# Mutating a minibinder against a ribosomal protein N-acetylase

The target is a ribosomal protein N-acetylase from Microbacteriaceae.

Target sequence: MTIHTARTTLEPISPALARRIVERDEREGDAWHPEYPLADELGPLRGHAASTDHDPVFTLYLVRDAAGLAVGGFGFFGPPDSTGAVEFGYGLIPAARGVGLATEVVVAALAAARAHGASRAIADTDVANTASQRVLLKAGLAEVRRSGSTVCFAGELRP

Starting binder sequence: SPEEDLDILEFILRKFLRYARVNSDLKKLVDVDNFTLDDFVDRADEIMEFFSFWLSEKQVKQFMAARKRRLAQ

Structure prediction before any mutation:
Amino acid sequence: MTIHTARTTLEPISPALARRIVERDEREGDAWHPEYPLADELGPLRGHAASTDHDPVFTLYLVRDAAGLAVGGFGFFGPPDSTGAVEFGYGLIPAARGVGLATEVVVAALAAARAHGASRAIADTDVANTASQRVLLKAGLAEVRRSGSTVCFAGELRP
Amino acid sequence: SPEEDLDILEFILRKFLRYARVNSDLKKLVDVDNFTLDDFVDRADEIMEFFSFWLSEKQVKQFMAARKRRLAQ
């Protein structure tokens, strides 16, 4: 399912596209920014490329900016669990940061998750990554625990 | 400390079990309703071959260090 925001488009990543991204196999029309994909996306993309388990909403997304250039990713790590929780991750290339795009992406993706049956969201980030922590706070999540260098954020999803 | 190691091990185990309950590829690895921390520690090399895709390098390193210290006791 494609998700639209004011300045971005979140496009679902097929297993075949995930494989091409990992292999750096850019083709005409892909429009990947030179810094895309981020290193942190490679693990999830490899798992997605190999997965037989697909959901039209709770999947990995490629983030395009207003010019149509792929500048990041957002991913759900699976459909809601028995408590209604989804876990997610996101990242934007350095050139796309600092203008509120990450918050815009997260808010819109979590609204889509709520519309499709999720009632809670979970994300973790590094204790040193204050920018990510601010994005998660702005998206309505709160810090709920720390474990090693990881800070875990969670919150209820509201329409 | 052993308390910090236990916290790290249990955090990663809870994350693994959450994903295993909703991901058919992970669900095939373990009986999630009967899977203990000791089972996770004992089988970590097998599990991390698949599950580490969902963890940061730092999380993997911290987990494996805590695991190594626990196994040495």
């Amino acid at each position: 399912m494609t998700i639209h925001t004011a300045r971005t488009t979140l496009e679902p990543i097929s297993p075949a596209l995930a494989r091409r991204i990992v292999e750096r196999d850019e083709r005409e029309g892909d429009a990947w920014h030179p810094e895309y994909p981020l290193a942190d996306e490679l693990g999830p993309l490899r798992g997605h490329a190999a997965s037989t388990d697909h959901d039209p909403v709770f999947t990995l997304y490629l983030v395009r900016d207003a010019a149509g250039l792929a500048v990041g990713g957002f991913g759900f790590f699976g459909p809601p669990d028995s408590t209604g929780a989804v876990e997610f991750g996101y990242g934007l290339i350095p050139a796309a940061r600092g203008v509120g795009l990450a918050t815009e992406v997260v808010v819109a993706a979590l609204a889509a998750a709520r519309a499709h049956g999720a009632s809670r969201a979970i994300a973790d980030t590094d204790v040193a990554n204050t920018a990510s922590q601010r994005v998660l706070l702005k998206a309505g999540l709160a810090e709920v625990r720390r474990s090693g260098s990881t800070v875990c954020f969670a919150g209820e999803l509201r329409p | 400390s052993p308390e910090e190691d236990l916290d790290i091990l249990e955090f990663i185990l809870r994350k693994f079990l959450r994903y295993a309950r909703v991901n058919s590829d992970l669900k095939k690895l373990v009986d999630v309703d009967n899977f203990t921390l000791d089972d996770f520690v004992d089988r970590a090399d097998e599990i991390m071959e698949f599950f580490s895709f969902w963890l940061s390098e730092k999380q993997v390193k911290q987990f494996m260090a805590a695991r190594k210290r626990r196994l040495a006791q």

Every structure and binding outcome here is computed, and none is measured.

## Design 1: F11K

In which direction does F11K push binding? Steeply downward, the prediction says. In the starting binder, F11 on helix 1 rests against target residues R145, S147 and T150. With lysine there, the binder cannot be placed reliably, which suggests that this patch needs a hydrophobic partner and that a positive charge sits poorly beside the target's R145. The starting binder remains the running best.

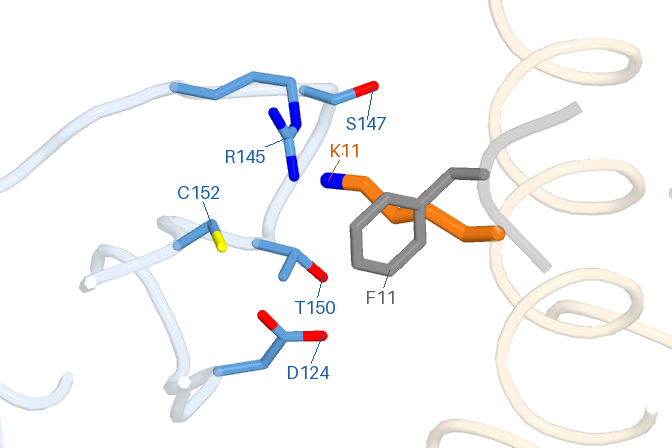
F11K beside target residues R145, S147 and T150, with the old side chain gray, the new one orange and the target's residues blue. These views use one predicted model apiece and draw its polar contacts as dashes; only those that persist from model to model count as bonds in the text.

## Design 2: F11L and V22E

How would you characterise the effect of F11L with V22E? Unfavourable: predicted binding suffers, and neither is kept. Beforehand, the binder's F11 meets target R145, S147 and T150, and its V22 meets target P79 and D81. The mutant has no dependable bound arrangement. The glutamate may repel target D81, but the mutations' effects cannot be separated.

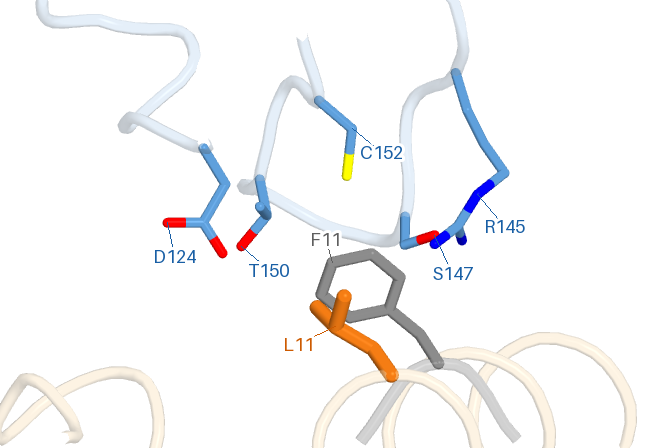
F11L with target residues R145, S147 and T150.

## Design 3: F53T

What does F53T do to the strength of the complex? It greatly weakens the modelled complex and is dropped. The binder's F53, on helix 3, lies against G43, R46 and G47 of a target helix, whereas the threonine variant finds no convincing placement. Glycines leave a helix surface exposed, and threonine is probably too small and polar to cover it.

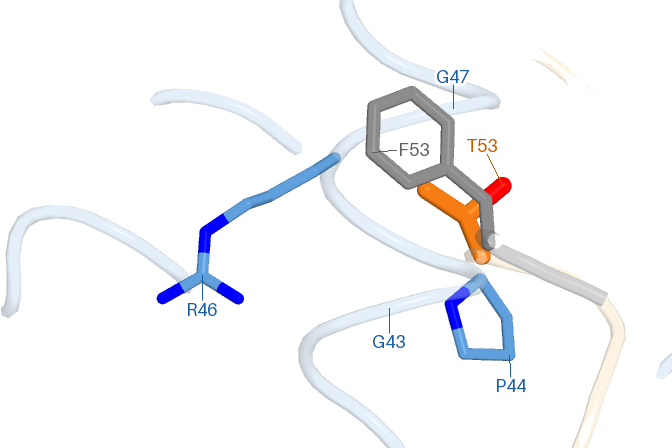
F53T with target residues G43, P44, R46 and G47.

## Design 4: F53I

Which way does F53I move binding? Nowhere much: the prediction stays put, as does the running best. Isoleucine keeps the contact with target G43 but lacks the ring's reach to R46 and G47. A moderately large hydrophobic side chain appears sufficient here, even without an aromatic ring.

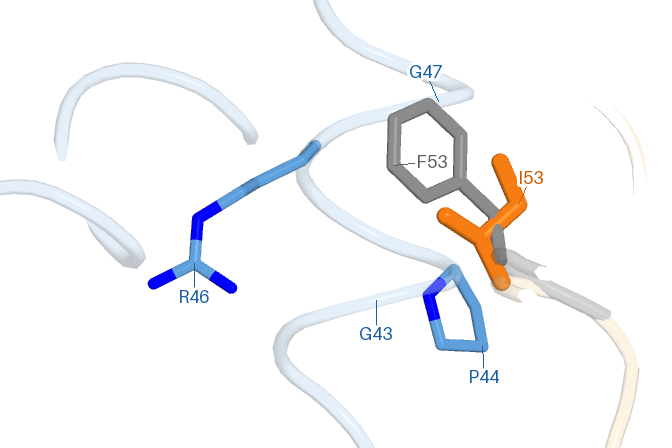
F53I with target residues G43, P44, R46 and G47.

## Design 5: W54F

What is the effect of W54F on binding? Favourable: computed binding improves, making this the running best. The binder's W54, on helix 3, touches target P44 and F77, and phenylalanine keeps only F77. Elsewhere, binder F11 gains contact with target C152, and binder F50 with target G47. The smaller ring may let the surrounding surfaces settle closer together.

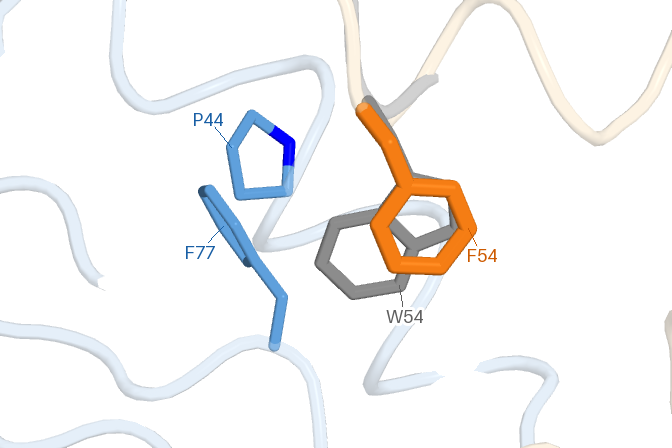
W54F with target residues P44 and F77.

## Design 6: Y19Q

What does Y19Q do to the complex? It strengthens it greatly in the prediction and joins W54F in the running best. The binder's Y19, on helix 1, leans on target F77 and E87 and hydrogen-bonds to E87. Glutamine still touches F77 and bonds to E87, while adding a hydrogen bond to the F77 backbone. Binder R18 also gains one to the backbone of target A85. A slimmer, more flexible side chain seems to fit this spot better than tyrosine.

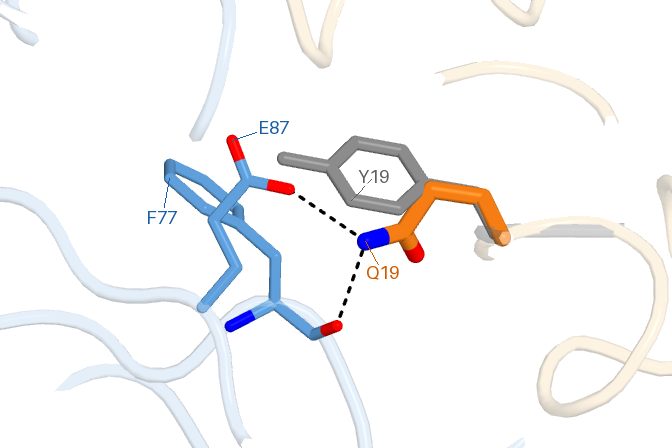
Y19Q with target residues F77 and E87.

## Design 7: Q62E

In which direction does Q62E push binding? Upward, as modelled, so the running best now carries W54F, Y19Q and Q62E. The binder's Q62, on helix 4, hydrogen-bonds to the backbone and side chain of target S149. Glutamate preserves these bonds and nestles against the serine, although binder D25 loses its hydrogen bond to target S51. A carboxylate may be the better hydrogen-bond acceptor for this loop.

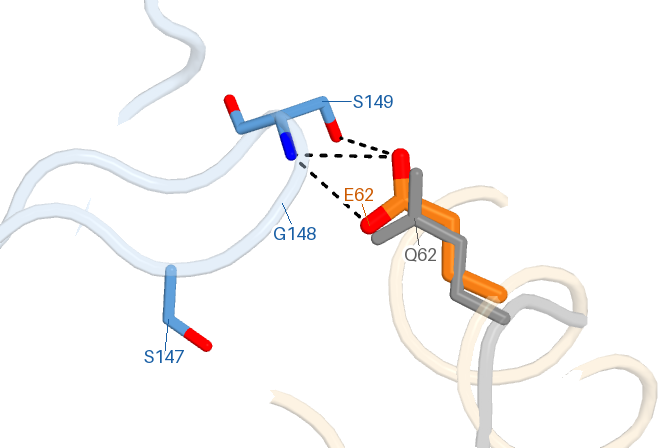
Q62E with target residues S147, G148 and S149.

## Design 8: R14K

How would you describe the effect of R14K? Neutral: predicted binding is essentially unaltered, and the running best stands. The binder's R14, on helix 1, puts a positive charge near target R145. Lysine does the same, so any repulsion presumably persists.

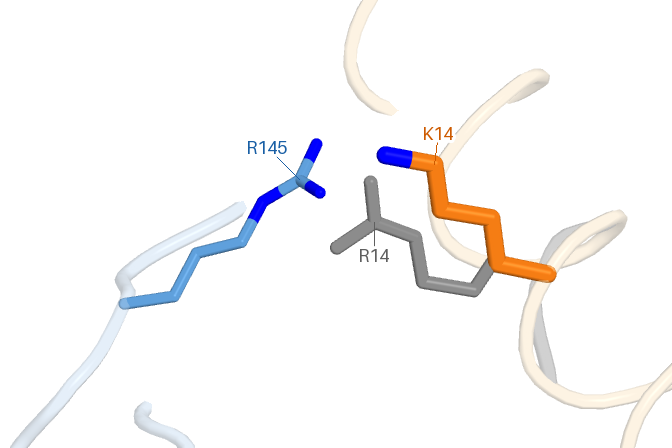
R14K with target residue R145.

## Design 9: R18Y

What happens to the strength of the complex with R18Y? It falls sharply in the model, so arginine stays. The binder's R18, on helix 1, forms salt bridges with target D81 and E87 and hydrogen-bonds to the A85 backbone. Tyrosine instead touches D81 and bonds to the backbone of target G78 and P79. Binder Q59 also loses its hydrogen bond to target D124, and binder D25 its packing against target T52. The new contacts apparently cannot make up for the lost charge pairing and wider disturbance.

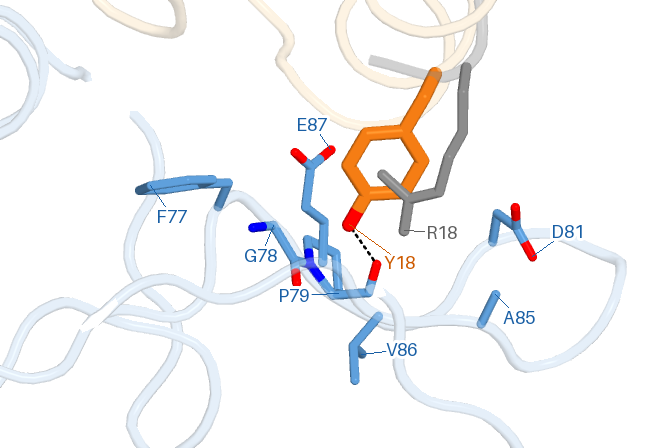
R18Y with target residues G78, P79, D81, A85 and E87.

## Design 10: F53W

Which way does F53W push binding? Downward, by prediction, and it is set aside. Tryptophan covers the same target residues as phenylalanine: G43, R46 and G47. Binder Q19 gains packing against target F77, but binder S24 loses a hydrogen bond to target T52, and binder D25 its packing there. The local contacts do not explain the decline, though the bulkier ring may shift the binder.

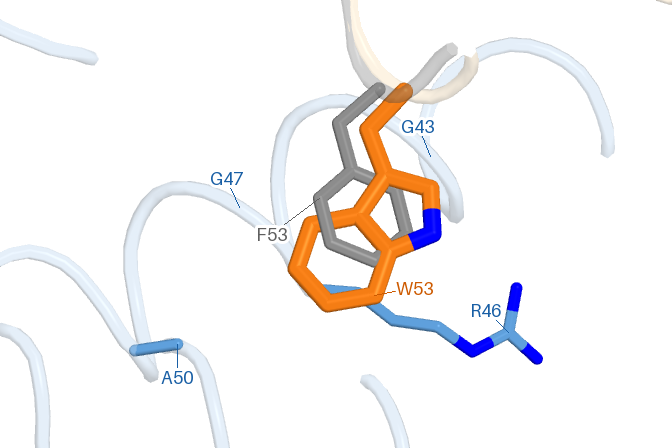
F53W with target residues G43, R46, G47 and A50.

## Design 11: D7P and F11L

What effect do D7P and F11L have together? An unfavourable one: modelled binding suffers, and both are dropped. The binder's D7, on helix 1, forms a salt bridge with target R145 and a hydrogen bond with S147, whereas proline only grazes S147. Leucine retains the phenylalanine's contacts with target S147 and T150 but loses R145 and C152, and binder I8 leaves target G148. Proline removes a charge and may distort the helix, although its share of the loss is unknown.

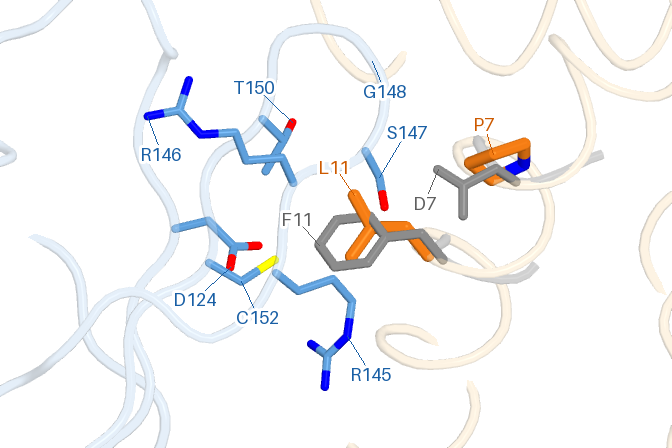
D7P and F11L with target residues R145, S147, G148, T150 and C152.

## Design 12: R18D

What does R18D do to the strength of the complex? It is predicted to weaken it, so the running best holds. Aspartate makes no lasting target contact, giving up the arginine's links to D81, E87 and A85, while binder Q19 gains packing against target F77. A short acidic side chain seems ill suited to this acidic patch. Charge alone, however, does not explain why tyrosine fares worse still.

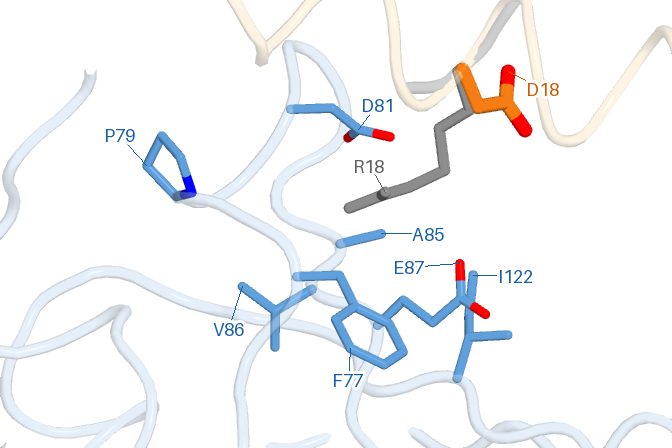
R18D with target residues D81, A85, E87 and I122.

## Design 13: K58I

In which direction does K58I move binding? Neither: computed binding stays about level, and the mutation is not carried forward. The binder's K58, on helix 4, forms a salt bridge with target D126 and rests on S149, while isoleucine merely brushes them. This bridge appears to contribute little, perhaps because water competes for the charges.

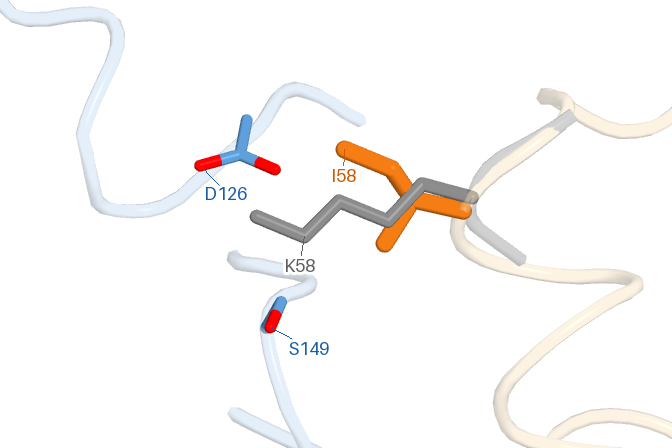
K58I with target residues D126 and S149.

## Design 14: D25E

How would you characterise the effect of D25E? Neutral: expected binding hardly changes, and aspartate is retained. The binder's D25, on helix 2, sits against target T52 and hydrogen-bonds to its backbone and side chain. The longer glutamate makes only glancing contact, and binder S24 loses its bond to T52 too. These contacts therefore look dispensable.

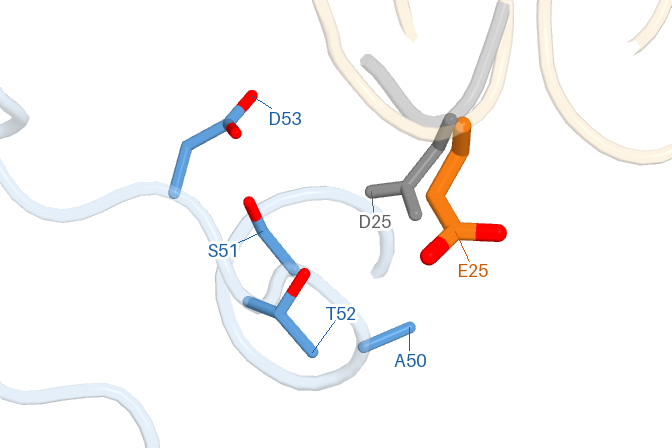
D25E with target residues A50, S51, T52 and D53.

## Design 15: R14E and Q19I

What do R14E and Q19I do to the complex? They strengthen it in the prediction, and both enter the running best. At binder position 14, a like charge near target R145 becomes a salt bridge. At position 19, isoleucine trades the glutamine's hydrogen bonds to target E87 and the F77 backbone for hydrophobic contact with F77. Either change could account for the gain, since neither is tested alone.

Other contacts shift as well. Binder K15 settles against target E87, and binder R18 lets go of target D81 and A85. Binder D25 bonds to target S51 but comes near the like charge of target D53.

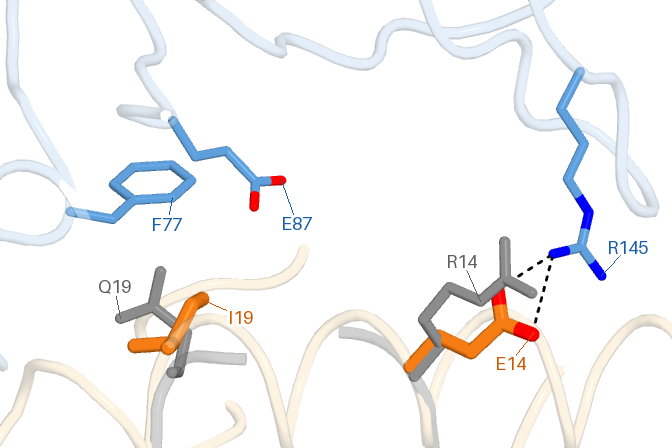
R14E and Q19I with target residues F77, E87 and R145.

## Design 16: F11L and D25R

Where do F11L and D25R push binding? Nowhere notable in the model, so the running best is unchanged. Leucine keeps the phenylalanine's contacts with target R145, S147, T150 and C152, losing D124. Arginine abandons the aspartate's hydrogen bonds to target S51 and T52, removes the like charge near D53 and scarcely reaches A50. The backbone of binder I8 gains a bond to target S147, binder E62 meets target G148, and binder F50 leaves target G47. Leucine seems tolerable in this setting, though opposing effects could be cancelling.

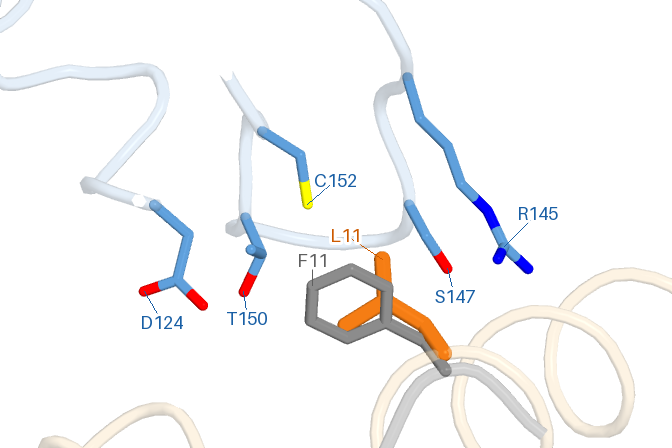
F11L with target residues D124, R145, S147, T150 and C152.

## Design 17: F54R

What is the effect of F54R on binding? Very unfavourable: predicted binding suffers badly, and phenylalanine stays. The binder's F54 presses against target F77, which arginine hardly meets. Binder D25 also loses hydrogen bonds to target S51 and the T52 backbone. A charged side chain is probably costly to bury beside this aromatic ring.

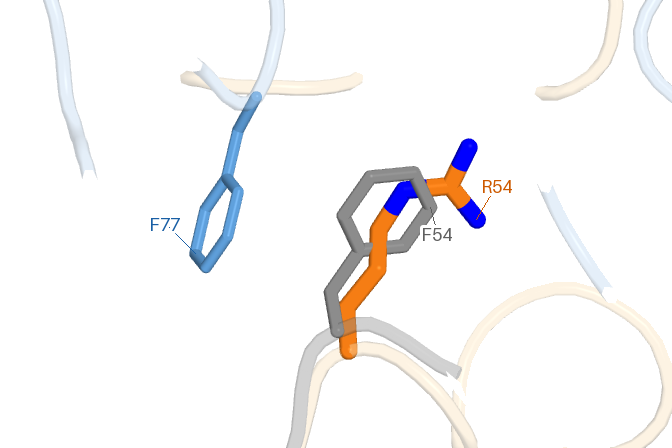
F54R with target residue F77.

## Design 18: K15V

What does K15V do to the strength of the complex? It severely weakens the computed complex and is not kept. The binder's K15, on helix 1, lies along target E87 and forms salt bridges with E87 and D124. With valine, no trustworthy bound structure emerges. Short and uncharged, valine presumably leaves these acidic residues unpaired, and it also suits a helix less well.

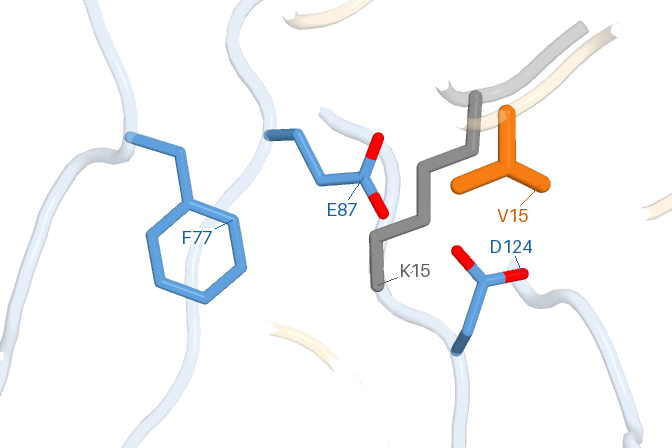
K15V with target residues F77, E87 and D124.

## The overall best

Design 15 is the overall best, carrying R14E, Y19I, W54F and Q62E relative to the starting binder. It ranks far above the start in predicted binding, and its interface is modelled with confidence.

Final binder sequence: SPEEDLDILEFILEKFLRIARVNSDLKKLVDVDNFTLDDFVDRADEIMEFFSFFLSEKQVKEFMAARKRRLAQ

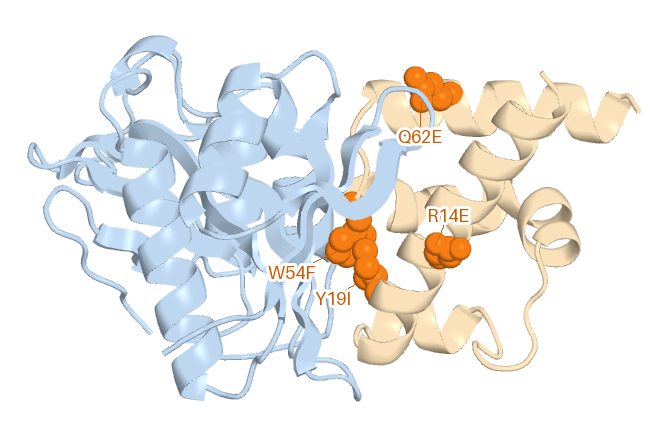
The whole final complex, with the target pale blue, the binder pale orange and the side chains that differ from the start as orange spheres.

## What this target wants from a binder

The predictions favour matching charges along binder helix 1. Long, positive side chains at 15 and 18 face the target's acidic patch around E87, and every replacement tried there fares worse. Acidic residues at binder positions 7 and 14 pair with target R145, although the evidence for their benefit comes from combined mutations.

They also favour hydrophobic side chains of the right size. Phenylalanine at binder position 11 covers the target surface around R145 and T150, with leucine possibly tolerated. Phenylalanine or isoleucine at 53 suits the target helix at G43, and phenylalanine at 54 suits target F77. Also beside F77, binder position 19 prefers something slimmer than tyrosine: glutamine, or isoleucine when accompanied by R14E. Glutamate at binder position 62 suits target S149, while positions 25 and 58 appear more forgiving.

On these predictions, a binder should avoid lysine at 11, threonine at 53, arginine at 54, bulky tryptophan at 53 or 54, and loss of the positive charge at 15 or 18.